The target is the small CPxCG-related zinc finger protein.

Target sequence: MSDHEELTTCEGCSKPIHNGDRYHRGGDVDLCEECAPDYLDLLVTPNSFTDADGGPLTAETAQAIFDEHIAAGGSAEDKMVSKP

Starting minibinder sequence: PDKIRKILDEILEKGPNDEETEEELRELFKDIRHAYKKKFKAKGDEEALKELREAPIEFVELMKRPSRDSFLKAIELVKKLLEKIISN

Here is the predicted structure of the unmutated complex.
Amino acid sequence: MSDHEELTTCEGCSKPIHNGDRYHRGGDVDLCEECAPDYLDLLVTPNSFTDADGGPLTAETAQAIFDEHIAAGGSAEDKMVSKP
Amino acid sequence: PDKIRKILDEILEKGPNDEETEEELRELFKDIRHAYKKKFKAKGDEEALKELREAPIEFVELMKRPSRDSFLKAIELVKKLLEKIISN
Repeated sequence: MSDHEELTTCEGCSKPIHNGDRYHRGGDVDLCEECAPDYLDLLVTPNSFTDADGGPLTAETAQAIFDEHIAAGGSAEDKMVSKP
Repeated sequence: PDKIRKILDEILEKGPNDEETEEELRELFKDIRHAYKKKFKAKGDEEALKELREAPIEFVELMKRPSRDSFLKAIELVKKLLEKIISN
């Protein structure tokens, strides 16, 4: 079994996303790290992100998430990605 | 580029009291920011990338209080980034 097996496809560039890659899973779309939003995108378009209930984020919640990331030592330009 | 300017003029005409128009402007800023970053990273133009760093914060602050004046300023910010992309 190959660890490079395709898991899904990036909606932004159509490149395959392989098992073990860091990627963004937002709503019904998957984005590779290159296409993924950063934390500034979170502030600019909060409606593109979902809360725990599956609804769009408010600007206030997006700001709180951004502020926590910065307080933890993160960069505003960090991509919002994780490993599966 | 003339299509994008026309879209911006339509957004200005509708003003800040329309949620769909505000979302449209936000999405446009995001797309233009992405295109700007991609272009000037490819060119290795660190000065242009430095100029971009504060634009999203400025944009977000302008959109928090959607008066006509702040809305106009947000549109001008988008136009400024677009013009830099086109002219370089």

All structures and binding outcomes here were predicted from computed models, and none was measured.

## Mutant 1

The R26I/H34D/K37R mutant was predicted to bind less tightly than its parent, the starting design. On binder helix 2, Arg26 had hydrogen-bonded to the backbone of target Val44, which isoleucine cannot do. Asp34 and Arg37 sat near like charges, target Asp41 and Lys79 respectively. Binder Glu23 and Glu27 also lost hydrogen bonds, though Lys30 gained one, so several causes were plausible.

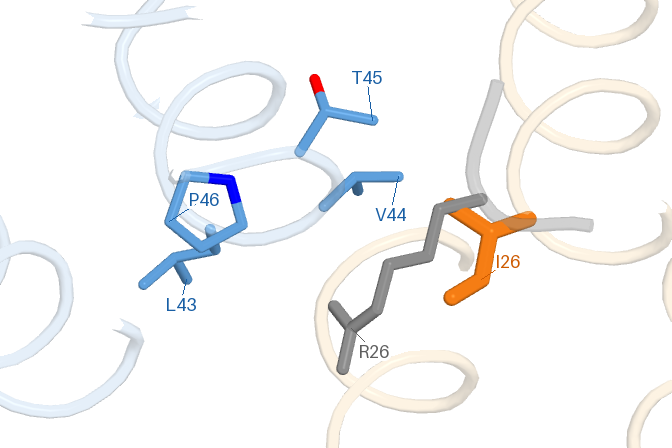
R26I beside target Val44 and Thr45, with the old side chain gray, the new one orange and target residues blue. Throughout, dashed lines are the polar contacts of just the one model drawn; the text goes by what most predictions agree on, which may be fewer bonds.

## Mutant 2

In the calculations, R26W with R33K weakened binding severely. Binder Arg33 had formed salt bridges with target Asp38 and Asp41 while lying against Leu40. The mutant gave no reliable docked structure, so trouble fitting tryptophan at position 26 was only a guess.

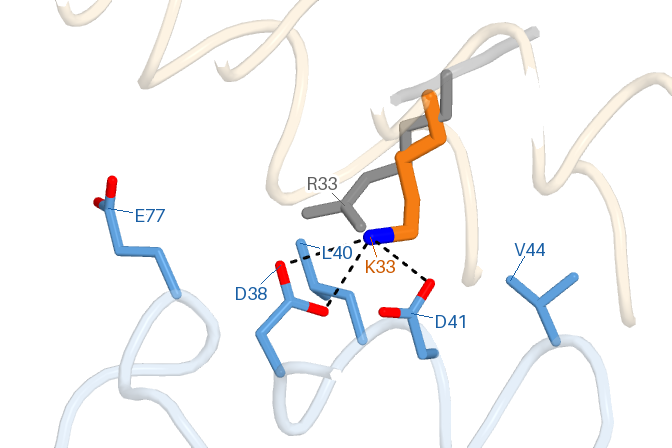
R33K with target Asp38, Leu40 and Asp41.

## Mutant 3

The prediction for E27L with K30R was higher affinity, and this became the parent. Leu27 gave up the glutamate's hydrogen bond to target Ser48, Arg30 lay against target Thr45 as lysine had, and binder Arg26 lost its backbone bond. These contacts did not explain the gain, though removing a carboxylate might suit so acidic a target.

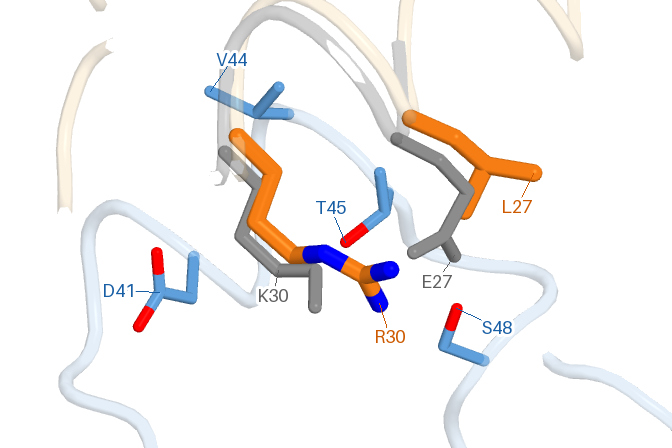
E27L and K30R near target Thr45 and Ser48.

## Mutant 4

The E23F/R33H/R53K mutant was expected to bind far less tightly than the parent. Phe23 touched target Asn47 without the glutamate's hydrogen bond, the shorter His33 lost both salt bridges, and Lys53 on helix 3 no longer paired with target Glu77. Losing so many polar partners probably outweighed the return of binder Arg26's backbone bond.

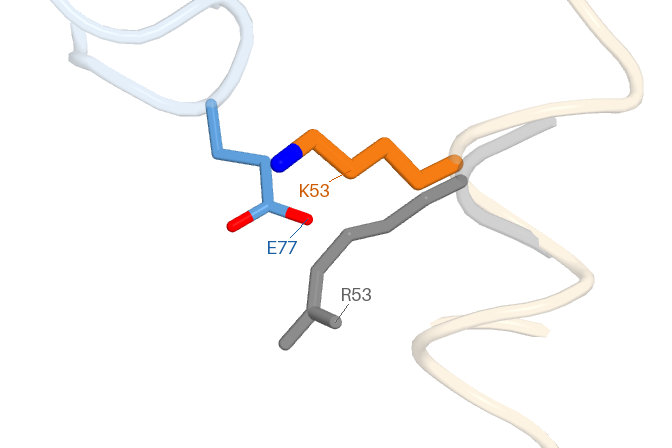
R53K beside target Glu77.

## Mutant 5

Modelling indicated that P56A strengthened binding, and it was carried forward. Ala56 only grazed target Leu40, where proline had rested, and binder Ile57 lost that contact. However, binder Arg26 now bonded to the backbone of both Leu43 and Val44 in the target. Replacing proline may have let helix 3 settle differently, improving the fit elsewhere.

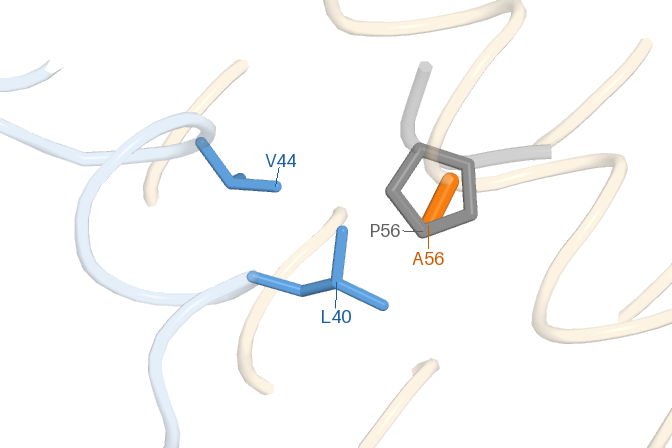
P56A near target Leu40 and Val44.

## Mutant 6

E19P, I57L and I86E together were predicted to be neutral, and were not kept. Leu57 reached target Leu40, as isoleucine had not, and binder Ala56 closed against it too. Positions 19 and 86 made no lasting target contact. Either the extra packing was worth little or the other substitutions offset it.

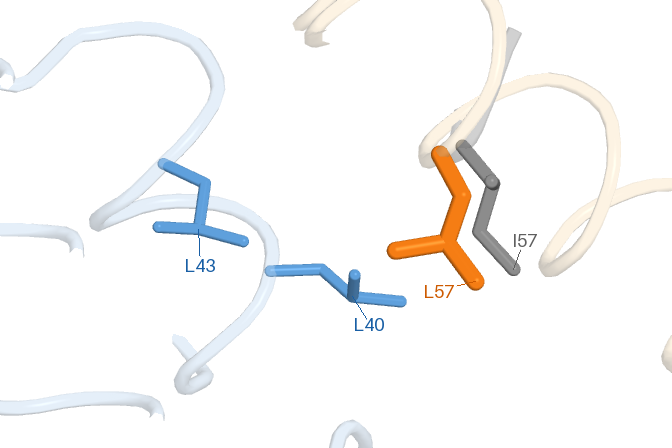
I57L with target Leu40 and Leu43.

## Mutant 7

The E23W/R33K/F59Y mutant was predicted to bind much more weakly than the parent. Trp23 lay against target Thr45 and Asn47 but lost the hydrogen bond to the latter. Lys33 kept both salt bridges, and Tyr59 stayed on target Val44. The lost bond or a hydroxyl beside nonpolar valine could have hurt, but the contacts hardly explained so large a drop.

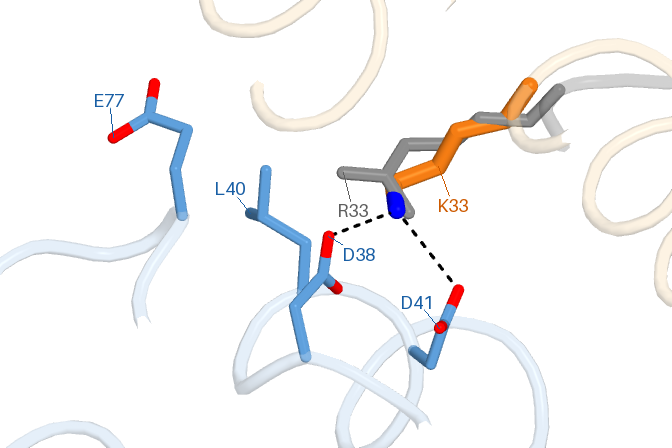
R33K near target Asp38 and Asp41.

## Mutant 8

In the model, R26Q with S67T weakened binding. Gln26 merely brushed target Val44 and Thr45, losing the arginine's charge and backbone hydrogen bonds. Binder loop position 67 had no lasting contact either way, making R26Q the likelier cause.

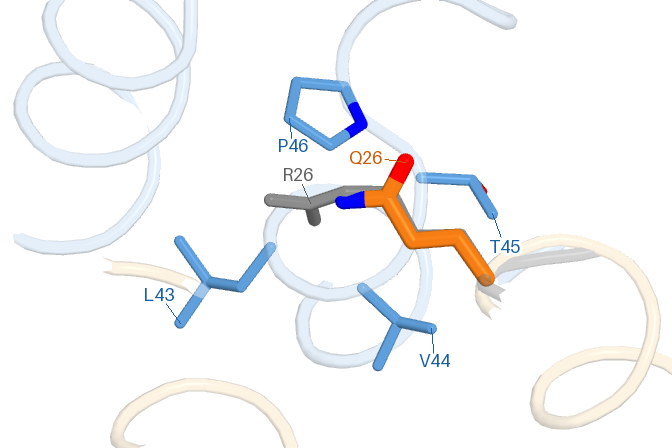
R26Q beside target Leu43, Val44 and Thr45.

## Mutant 9

The forecast for E23Y, F29N and R30A was reduced affinity. Tyr23 could touch target Asn47 but made no hydrogen bond. Asn29 and Ala30 still met target Val44 and Thr45, presumably covering them less well with smaller side chains. Binder Arg33 shifted from Leu40 to Val44, and a new salt bridge from binder Lys37 to Asp41 apparently did not compensate.

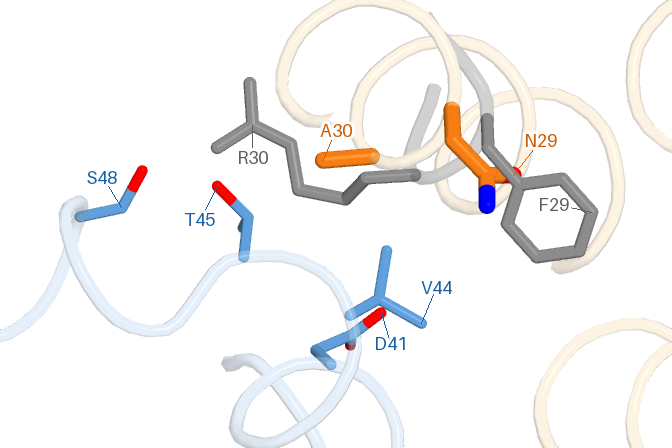
F29N and R30A near target Val44 and Thr45.

## Mutant 10

The P1S/K50E/I57L mutant was expected to bind more tightly, and became the parent. Its only new contact was Leu57 against target Leu40, a natural hydrophobic pairing. That contact had brought no net gain in mutant 6, so Ser1 or Glu50 may have contributed, although neither consistently touched the target.

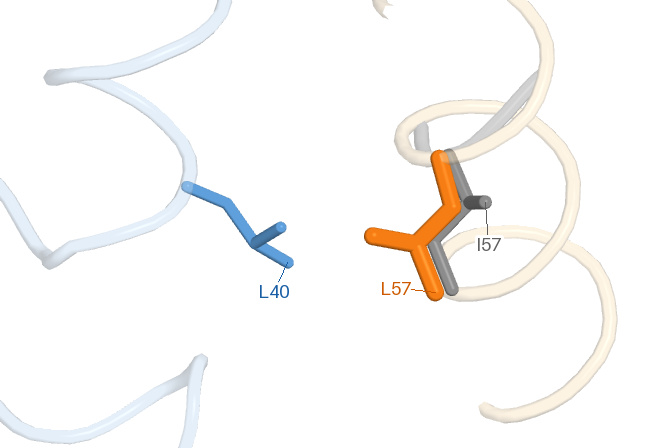
I57L beside target Leu40.

## Mutant 11

The calculations left binding essentially unchanged by D18S, R33K and K64N, so the parent stayed. Lys33 preserved the contacts with target Asp38, Asp41 and Leu40, while Ser18 and Asn64 made little or no contact. Lysine thus seemed adequate at position 33, which cast suspicion on the accompanying substitutions in mutants 2 and 7.

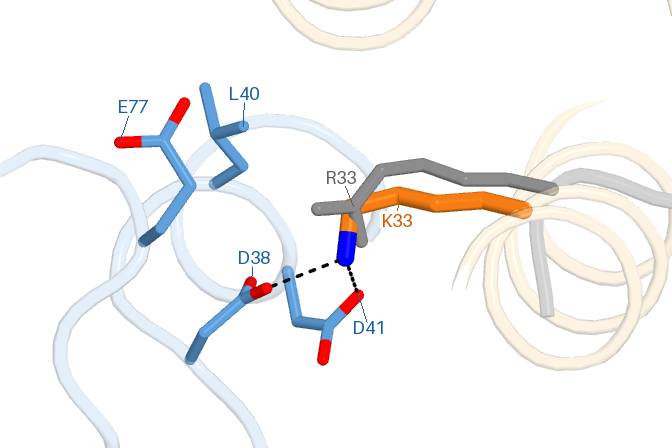
R33K with target Asp38, Leu40 and Asp41.

## Mutant 12

R26K alone was neutral for predicted affinity and was not retained. Lys26 lost the backbone bonds to target Leu43 and Val44, so these were evidently dispensable. Since mutants carrying isoleucine, tryptophan or glutamine here had fared worse, a long, positively charged side chain may have been what mattered.

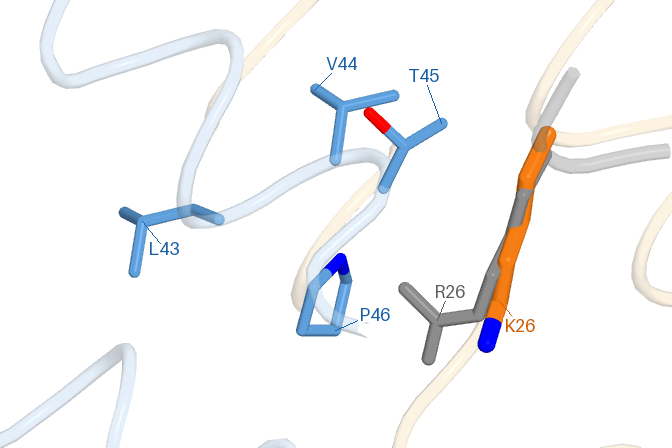
R26K near target Leu43, Val44 and Thr45.

## Mutant 13

The E23D/A56R/K64Y mutant was predicted to bind far more weakly than the parent, and no dependable complex emerged. Aspartate might have been too short to reach target Asn47, or arginine too bulky where Ala56 had met target Leu40. Lys64 had only skimmed target Gln63. The effects could not be separated.

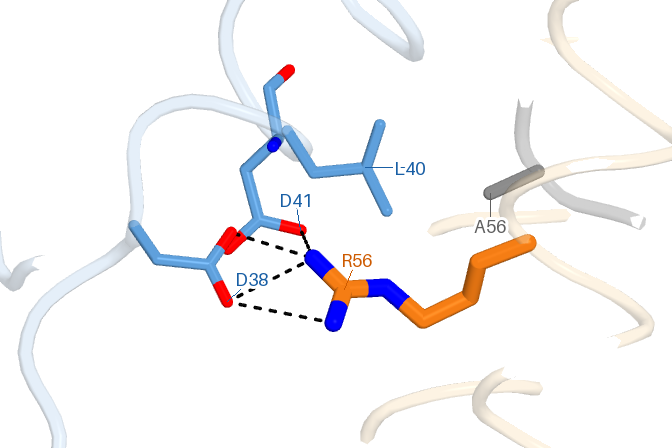
A56R near target Asp38, Leu40 and Asp41.

## Mutant 14

In the modelling, P16D made no appreciable difference to binding and was not kept. Neither proline nor aspartate in this binder loop engaged the target.

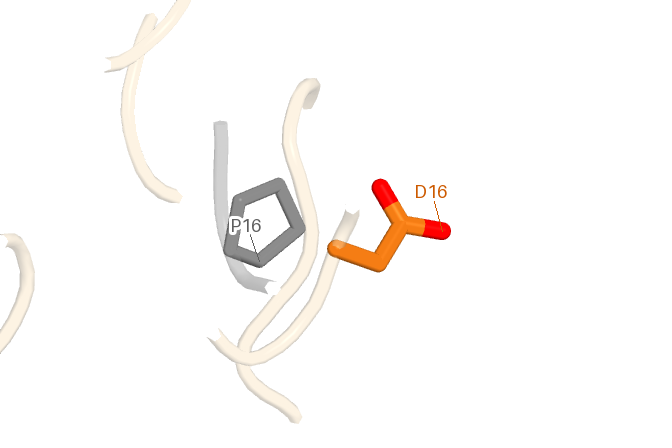
P16D, with no target residue close enough to draw.

## Mutant 15

R53K with V60I was also computed to be neutral, leaving the parent in place. Lys53 still lay against target Glu77, and Ile60 covered target Leu43 and Val44 as valine had. The extra methyl group seemed tolerated, although binder Leu57 lost touch with Leu40.

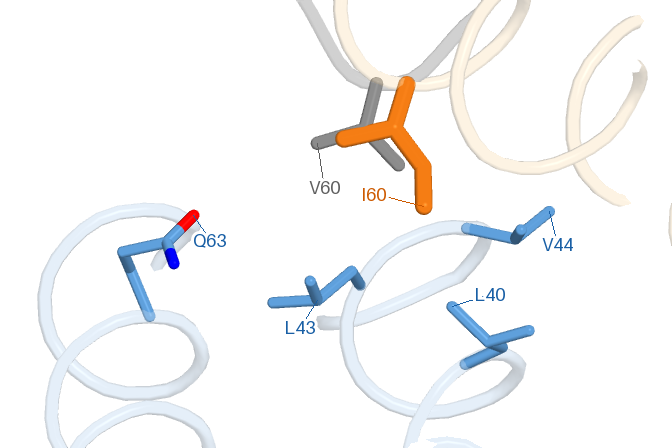
V60I beside target Leu43 and Val44.

## Mutant 16

The E76Q mutant was expected to bind about as well as the parent, which was retained. This helix 4 position made no lasting target contact, and removing its charge seemed immaterial.

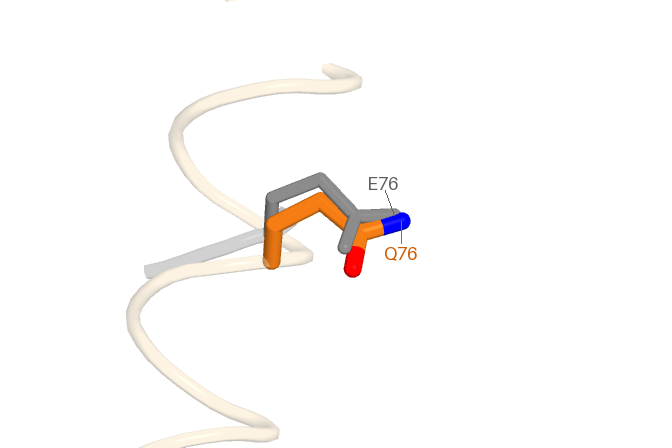
E76Q, with no target residue near enough to show.

## Mutant 17

In the calculations, E23K, R30L and R33N sharply weakened binding. Lys23 lost target Asn47, Leu30 lay against target Asp41 and Thr45, and Asn33 replaced two salt bridges with one hydrogen bond to Asp41. Binder Lys37 picked up a bridge to Asp41, but removing two arginines beside this acidic patch probably cost more.

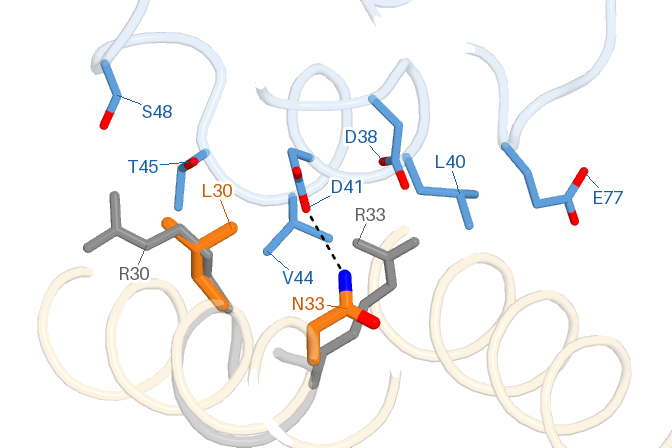
R30L and R33N near target Asp38, Asp41 and Thr45.

## Mutant 18

The prediction for A56G, F59A and K64A was a large loss of affinity. Gly56 scarcely reached target Leu40, Ala59 lost the ring's contact with target Val44, and Ala64 made no lasting contact. Binder Arg26 also lost its bond to Leu43. Stripping the hydrophobic face was the likely cause, perhaps compounded by glycine loosening helix 3.

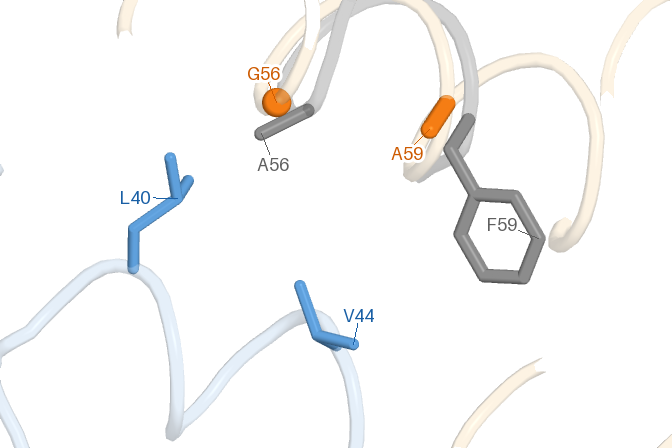
A56G and F59A near target Leu40 and Val44.

## What the predictions favored

The best design was mutant 10, carrying P1S, E27L, K30R, K50E, P56A and I57L. It was predicted to bind far better than the starting design, with a confidently modelled interface.

Final sequence: SDKIRKILDEILEKGPNDEETEEELRLLFRDIRHAYKKKFKAKGDEEALEELREAALEFVELMKRPSRDSFLKAIELVKKLLEKIISN

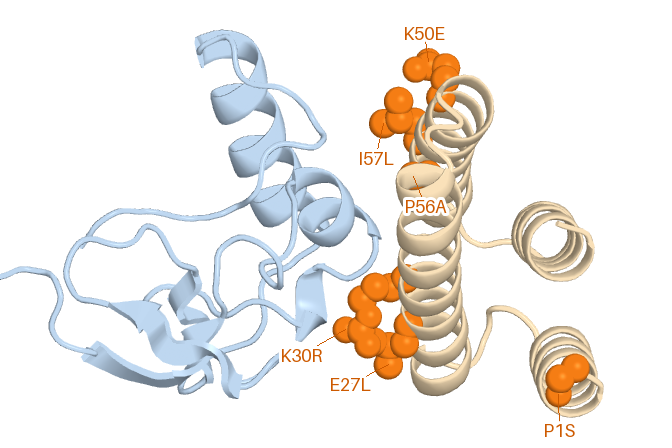
The final complex, with the target pale blue, the binder pale orange and side chains differing from the start as orange spheres.

The predictions favored nonpolar cover for the target's helical Leu40, Leu43 and Val44. Binder Ala56 and Leu57 met Leu40, Phe29 and Phe59 met Val44, and valine or isoleucine at 60 spanned Leu43 and Val44. Alanine at 56 outperformed proline, in the only gain traced to a single substitution.

Around this patch they favored long, positive binder side chains: arginine or lysine at 33 for target Asp38 and Asp41, Lys37 for Asp38, and arginine or lysine at 26 near Val44 and at 53 near Glu77. Binder Arg30, introduced with Leu27, lay on Thr45, while His34 hydrogen-bonded to Asp41 and Glu23 to Asn47.

The changes to avoid, though all were tested in combination, were replacing Glu23, removing the positive charge at 26 or 33, placing an acid at 34, shrinking either phenylalanine, and putting glycine or arginine at 56.